The target was an addiction module antidote protein of the HigA family, from an Acidobacteriota bacterium; the sequence used may be just one domain of it.

Target sequence: MARLKPIHPGEILREEFMVPLHLNANKLALALHVPAPSIYEIVKEERGISAEMALRLGYVFGTTPDFWLNLQSEFDLRVVRNQKEAKVKNQVRPLEVHG

The binder was a nanobody, numbered here sequentially along its chain.

Starting sequence: EVQLQASGGGLVQAGGSLRLSCAASRSIFDLNLVGWYRQAPGKQRELVASISNLGKPLYPDSVKGRFAISRDNAENTVYLQMNSLKPEDTAVYYCNTLDFFGRKFWGQGTQVTVSS

Predicted complex (target, then binder):
Amino acid sequence: MARLKPIHPGEILREEFMVPLHLNANKLALALHVPAPSIYEIVKEERGISAEMALRLGYVFGTTPDFWLNLQSEFDLRVVRNQKEAKVKNQVRPLEVHG
Amino acid sequence: EVQLQASGGGLVQAGGSLRLSCAASRSIFDLNLVGWYRQAPGKQRELVASISNLGKPLYPDSVKGRFAISRDNAENTVYLQMNSLKPEDTAVYYCNTLDFFGRKFWGQGTQVTVSS
């Protein structure tokens, strides 16, 4: 099967929110009440979105916090699948449970 | 998988109004972001409005004050009200959604033509 490209939550923050609204990292950091380096690192896809950051982003942009957390969880899982899924599938078998 | 259908385009005189509809195949509260985009001949597709599953609209400056996005969760539909239309608003208008997994789904476009 073709490998799916992982989509970092920072790409979504940058491309779907900041760019269209003409928000730079400094302006967003002020709105979120966080240090600007935190936003730079997320936007550069070097840092993930924590639960606290997800809450702050939800208030600023009017999304649920779960929106950001689900993006983060999917990114993490996709990275692991791309790196290790074949090995894991070869090592791990379903339990045989009579149900 | 979400299926989107854009409708409501047509020919309108400058200064007029038009309302576009984007109907979703299932409840849009499962959709995090619904966006309206437009593409004029020879130009790149550009955002004109988006709305979150909590109903917060976002607008670029180019349309602020003239366009209004809204949603009707009972009808699984997002609307774009376009007022004070100008010939520059002539384009094919598309709706899309962005799901919890970061995947984008696009609807078919609807033509809006604004005559002078």

The site combined a mostly nonpolar helical surface (I12, F17, P20, L21, V60, F61, F67 and L71), the acidic side chains of E16 and E74, and a loop running through G62, T63 and T64. At the start, the binder's CDR2 lay along that loop, its CDR1 and framework met the target around E16, F17 and P20, and CDR3 reached from E16 to E74. All structures and effects on binding described here were computed, and none was tested experimentally. Each candidate was made from the best design so far, the template, and compared with it.

Once N53D and F101R were in the sequence, predicted affinity was higher. In CDR2, N53 had only grazed the target's T63 and T64, whereas aspartate hydrogen-bonded to T64, including its backbone, and packed against F67. In CDR3, F101 had rested on the target's E74, and arginine added a salt bridge to it, though near the like charge of the target's R78. Either gain could have outweighed the binder's loss of contact between K56 and the target's V60 and F61. Both replacements entered the template.

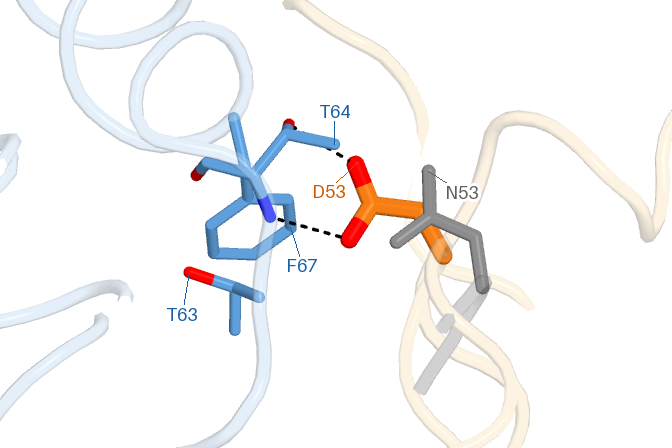
N53D beside the target's T63, T64 and F67, with the old side chain gray, the new one orange and target residues blue. Throughout, dashed lines are the polar contacts of just the one model drawn; a bond that most other predictions lack is treated as absent in the text.

Introducing D53L and K104E sharply lowered predicted affinity, and the model could no longer place the binder reliably. Leucine could not reproduce the side-chain hydrogen bonding of D53 to the target's T64. In CDR3, K104 had formed a salt bridge with the target's E16, so glutamate would have set acid against acid. Either was a plausible cause.

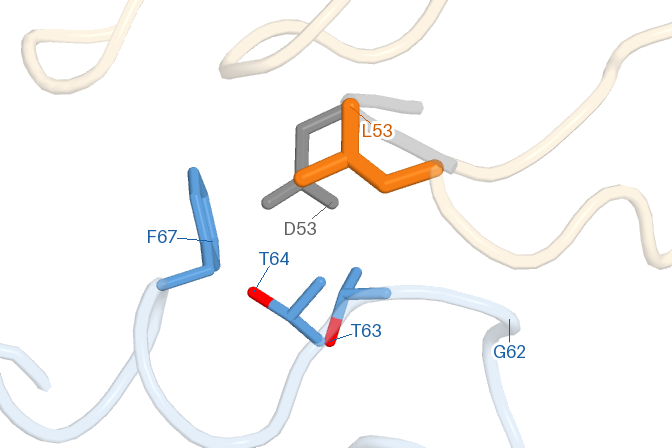
D53L with the target's G62, T63, T64 and F67.

In the D53L and R103I variant, modelled binding was much weaker than in the template, again without a dependable pose. The K104 salt bridge had not been edited this time, and R103 in CDR3 had only brushed the target's I7. That threw suspicion on the loss of aspartate, although leucine was never tried alone.

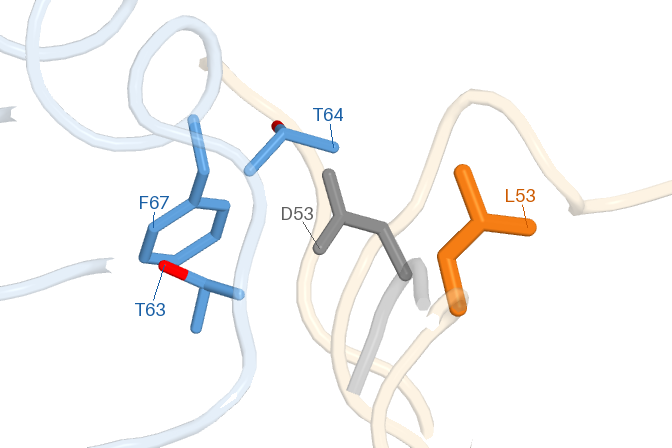
D53L with the target's T63, T64 and F67.

D53Y with D99N gave what was predicted to be a far poorer binder, with no settled position on the target. D99 in CDR3 had scarcely reached the target's L71, and asparagine kept its shape. The larger disturbance was probably tyrosine, a bulky ring where a short carboxylate had met the target's T64.

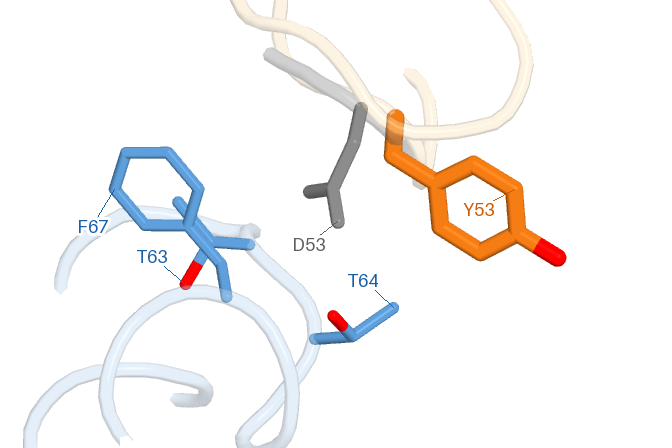
D53Y with the target's T63, T64 and F67.

With L33A, D53S and L98F in place, computed affinity fell steeply and the binding mode became uncertain. L33 in CDR1 had packed against the target's E16, F17 and F67, and L98 in CDR3 against I12 and F67. Alanine removed bulk from this patch, phenylalanine added it, and serine kept position 53 polar but shorter and uncharged. Their effects could not be separated.

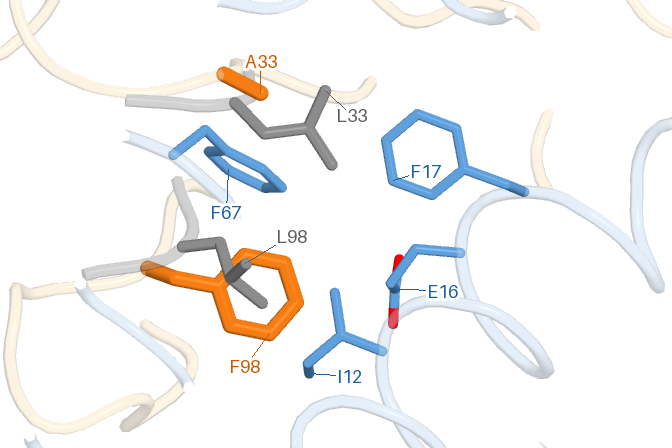
L33A and L98F with the target's I12, E16, F17 and F67, the variant laid onto the earlier design's pose.

Bringing K56Y and L58V into CDR2 lowered predicted affinity. Lysine had touched the target's G62, and tyrosine reached F61 as well, while the shorter valine traded leucine's contact with F17 for one with L21. Leaving the F17 ring may have cost more than the tyrosine supplied.

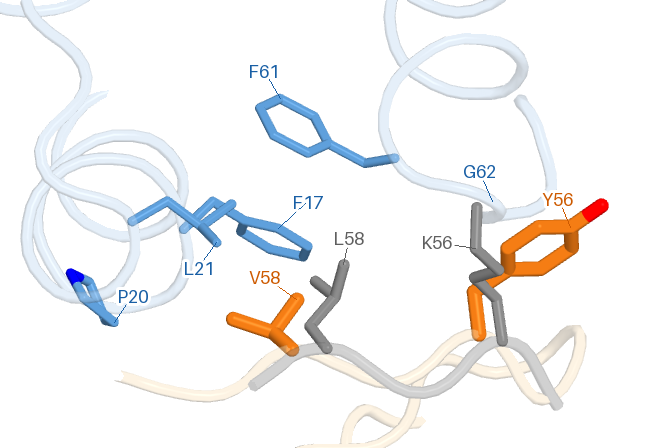
K56Y and L58V with the target's F17, P20, L21, F61 and G62.

The variant carrying S52H and G102M bound more weakly than the template in the model, and in a different pose. S52 in CDR2 had hydrogen-bonded to the backbone of the target's G62 and packed on T63; histidine ended up just within reach of E74 and R78. G102 in CDR3 had lain loosely by the target's I7, I12 and L71, while methionine merely skimmed L4. Perhaps the original arrangement lacked room for the larger side chains.

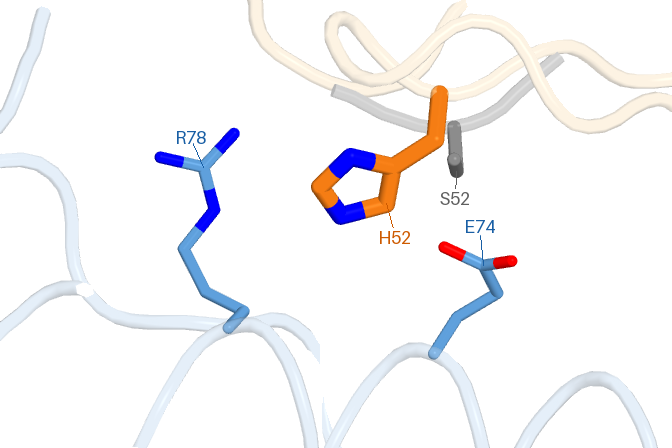
S52H with the target's E74 and R78, the old binder laid onto the new pose.

D53Y paired with F100L was expected to bind far less well, and no convincing complex emerged. Leucine replaced a CDR3 ring that had leaned on the target's E74. Since tyrosine at 53 had met the same fate with another partner, losing the aspartate's hold on the target's T64 was the simpler explanation.

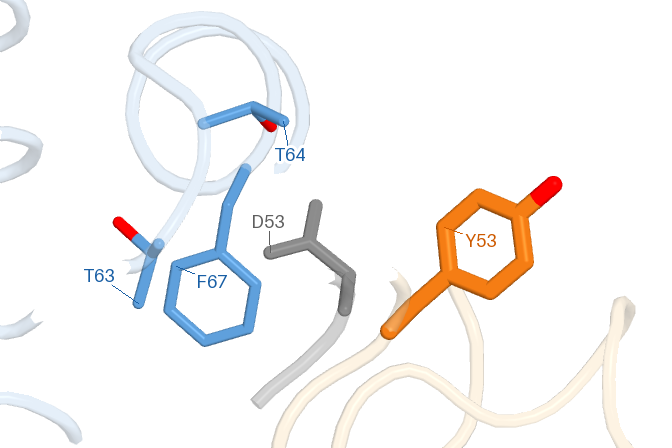
D53Y with the target's T63, T64 and F67.

After P57A and F100Q, predicted affinity was about the same, and the template was kept. Neither proline nor alanine at 57, in CDR2, made steady contact. Glutamine at 100 exchanged the ring's packing against the target's E74 for a hydrogen bond to N70, suggesting that an aromatic residue was dispensable there.

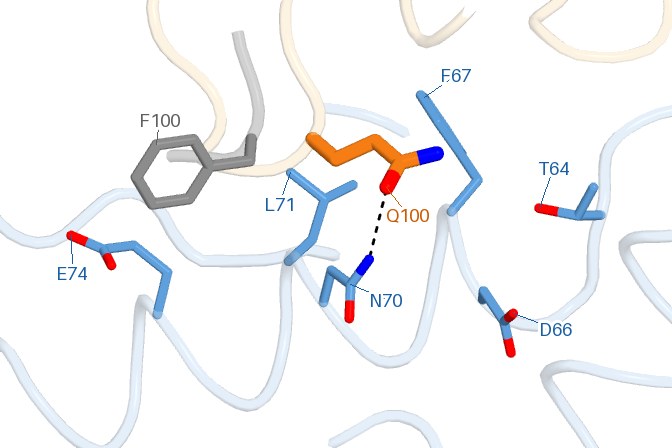
F100Q with the target's T64, D66, F67, N70, L71 and E74.

Introducing L33Y, L54Y and K104R greatly reduced modelled affinity and left the pose unresolved. L33 had sat against the target's E16, F17 and F67, and L54 in CDR2 along G62, T63 and T64. Arginine preserved the positive charge facing the target's E16, so crowding by the tyrosines seemed the likelier problem.

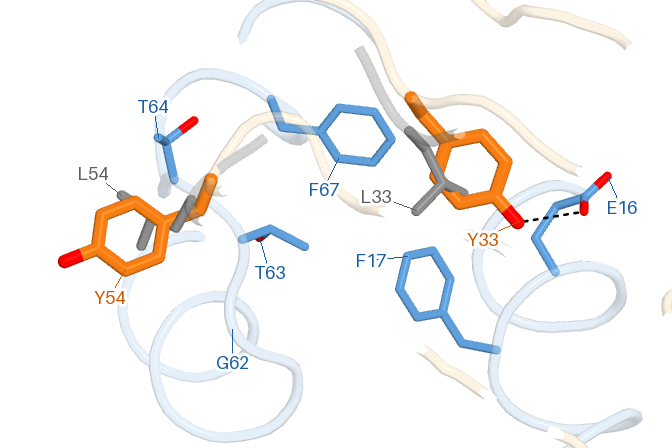
L54Y and L33Y with the target's E16, F17, G62, T63, T64 and F67.

In the L54P and Y59D variant, predicted binding was far weaker, with no trustworthy placement. Proline would have shortened the side chain covering the target's G62 to T64 and constrained the CDR2 backbone. Y59, at the end of CDR2, had only a glancing contact with the target's L21, though aspartate would have been an awkward neighbor for that leucine.

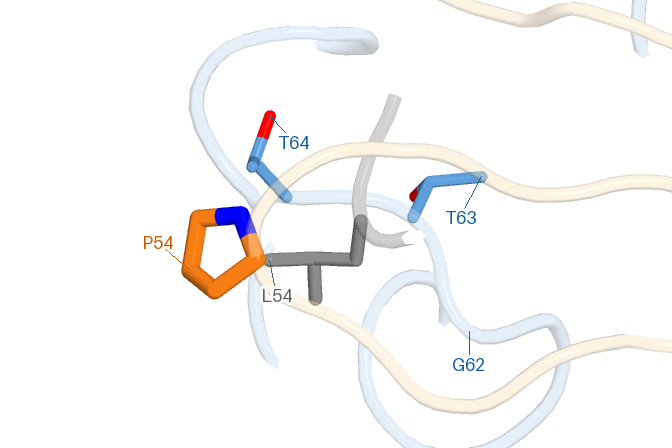
L54P with the target's G62, T63 and T64.

S52P, L58Y and Y59E together made a much poorer binder by prediction, and the model did not settle on a complex. Proline lacked serine's capacity to donate a hydrogen bond to the target's G62 backbone. Tyrosine enlarged the residue resting on the target's F17, and glutamate added charge near L21. Any of these could have unseated CDR2.

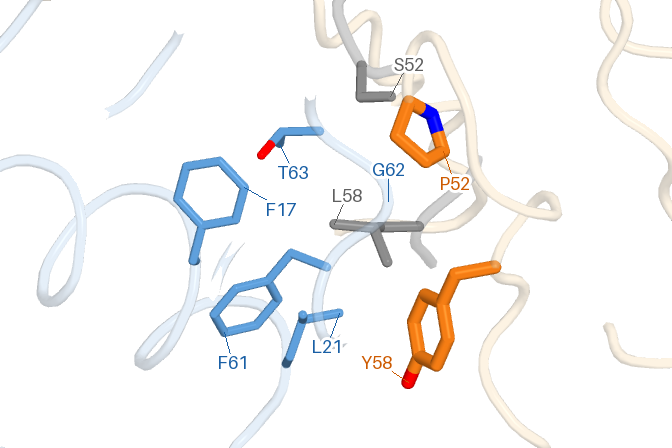
S52P and L58Y with the target's F17, L21, F61, G62 and T63.

Once S52N and D53H were present, computed affinity dropped far below the template's and the pose was unreliable. Both new side chains could form hydrogen bonds, but both were larger than those that had engaged the target's G62 and T64. Polarity alone seemed insufficient against this loop.

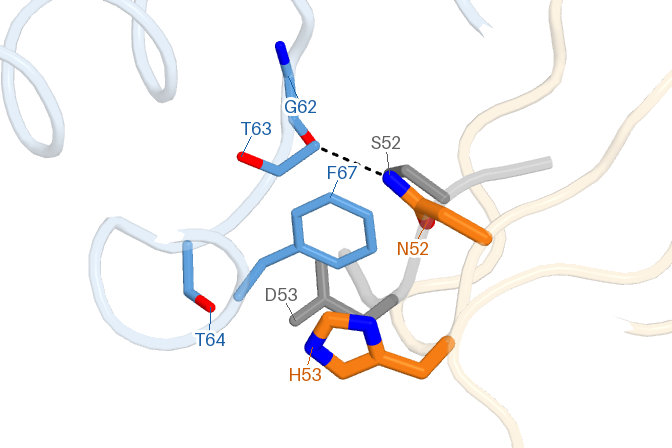
D53H and S52N with the target's G62, T63, T64 and F67.

Introducing N32V and F100Q raised predicted affinity. N32 in CDR1 had made no steady contact, whereas valine packed against the target's T63 and F67, a suitable setting for a small nonpolar group. Glutamine gave up the contact with the target's E74 and only grazed F67 and L71. The binder's L47 gained packing on the target's L21, while its Y37 lost a hydrogen bond to E16. The earlier neutral result with F100Q pointed toward valine, without isolating it. Both replacements were carried forward.

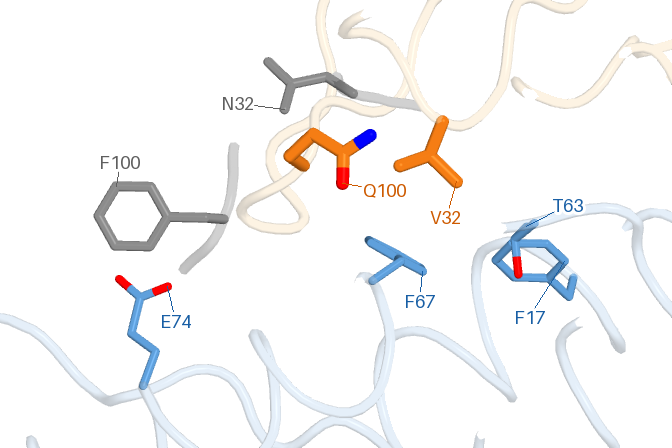
F100Q and N32V with the target's F17, T63, F67 and E74.

With K56I and R101W, the modelled interaction was much weaker than the new template's. K56 had stretched across the target's V60, F61 and G62, but the shorter, branched isoleucine reached only G62. Tryptophan lost the salt bridge and hardly met the target's E74 or L71. The binder's S52 and L54 also lost hydrogen bonds to the target's backbone, so the damage appeared to spread along CDR2.

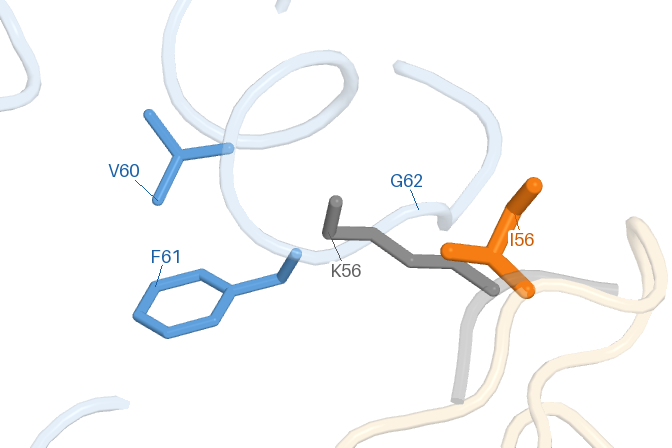
K56I with the target's V60, F61 and G62.

L31F, V34T and Y59H gave a better binder in the prediction, and all three joined the template. The new residues' own contacts did not explain it: positions 31 and 34 in CDR1 had no steady target contact before or after, and histidine brushed the target's L21 as tyrosine had. However, D53 gained packing on the target's T63 and recovered hydrogen bonds to T64 that the preceding template had lacked, suggesting an indirect effect on how the loops sat.

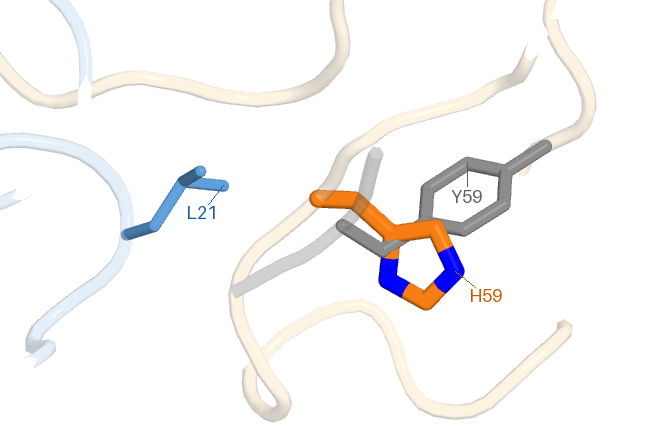
Y59H with the target's L21.

When V32Y and H59K were added, predicted affinity was far lower. Tyrosine kept none of valine's steady packing on the target's T63 and F67, perhaps being too large to fit, while lysine remained as marginal to L21 as histidine had been. Despite some new packing elsewhere, the binder's L54 lost its backbone hydrogen bond to the target's G62, and its L47 lost contact with L21.

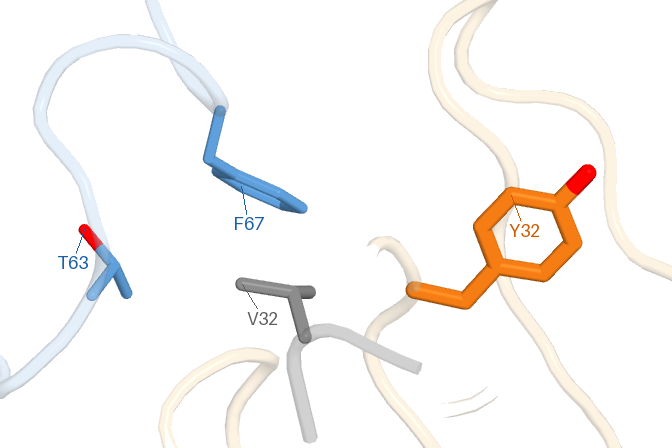
V32Y with the target's T63 and F67.

Introducing D99F and G102V into CDR3 cut computed affinity heavily and shifted the pose. D99 had lightly touched the target's F67, and G102 its I12, F67 and L71, but neither hydrophobic replacement found a steady contact. The binder's Y37 regained its hydrogen bond to the target's E16, yet V32 came away from T63 and F67. The loop may have needed glycine's small size or flexibility, though the phenylalanine could also have been responsible.

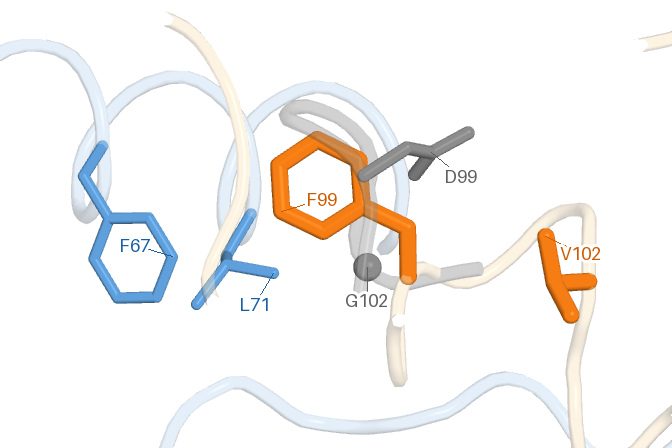
G102V and D99F with the target's F67 and L71, the old binder laid onto the new pose.

In the S52L and L54P variant, binding was predicted to be much weaker than in the template. Leucine at 52 still touched the target's G62 but could not make serine's hydrogen bond. Proline, which has no backbone NH, lost the main-chain hydrogen bond from 54 to G62 and nearly all of leucine's packing along that loop. The binder's V32 and D53 also let go of the target's T63.

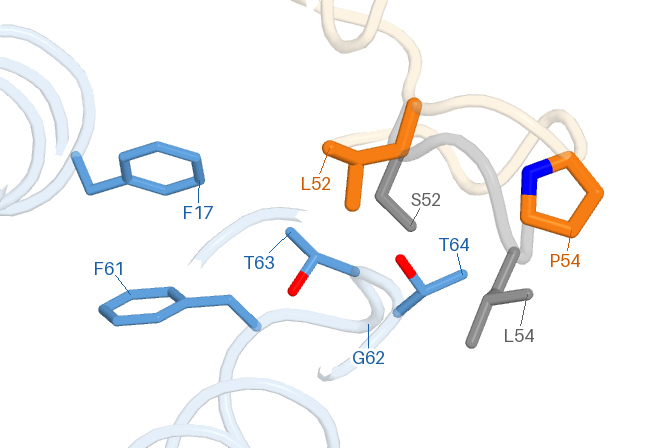
S52L and L54P with the target's F17, F61, G62, T63 and T64.

The best design overall carried L31F, N32V, V34T, N53D, Y59H, F100Q and F101R. It was predicted to bind far better than the starting nanobody, with a confidently modelled interface.

Final sequence: EVQLQASGGGLVQAGGSLRLSCAASRSIFDFVLTGWYRQAPGKQRELVASISDLGKPLHPDSVKGRFAISRDNAENTVYLQMNSLKPEDTAVYYCNTLDQRGRKFWGQGTQVTVSS

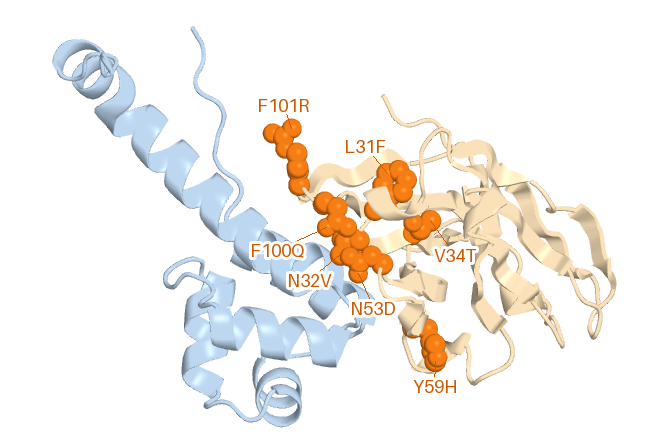
The final complex, with the target pale blue, the binder pale orange and side chains that differ from the start shown as orange spheres.

Above all, the predictions favored a close fit between CDR2 and the target's G62 to T64 loop: a small hydrogen-bond donor at 52, a short carboxylate at 53, and a leucine at 54 with its backbone free to bond to G62. Beside them, the long lysine at 56 lay across the target's V60, F61 and G62. On the nonpolar surface, they favored modest aliphatic side chains, with the binder's V32 on the target's T63 and F67, L33 and L98 on F17, L47 on P20 and L21, and L58 on L21 and F61. The target's acids were best met by positive charges, R101 for E74 and K104 for E16. Position 100 tolerated glutamine in place of a ring.

The models disfavored candidates that replaced D53, put proline at 52 or 54, enlarged the residues at 32, 52 or 102, put tyrosine at 33 or 54, or gave up either salt bridge. Because replacements always came in groups, these were patterns rather than verdicts on single residues, but they pointed to short polar groups at the target's loop, compact hydrophobic packing beside it and a basic residue for each flanking glutamate.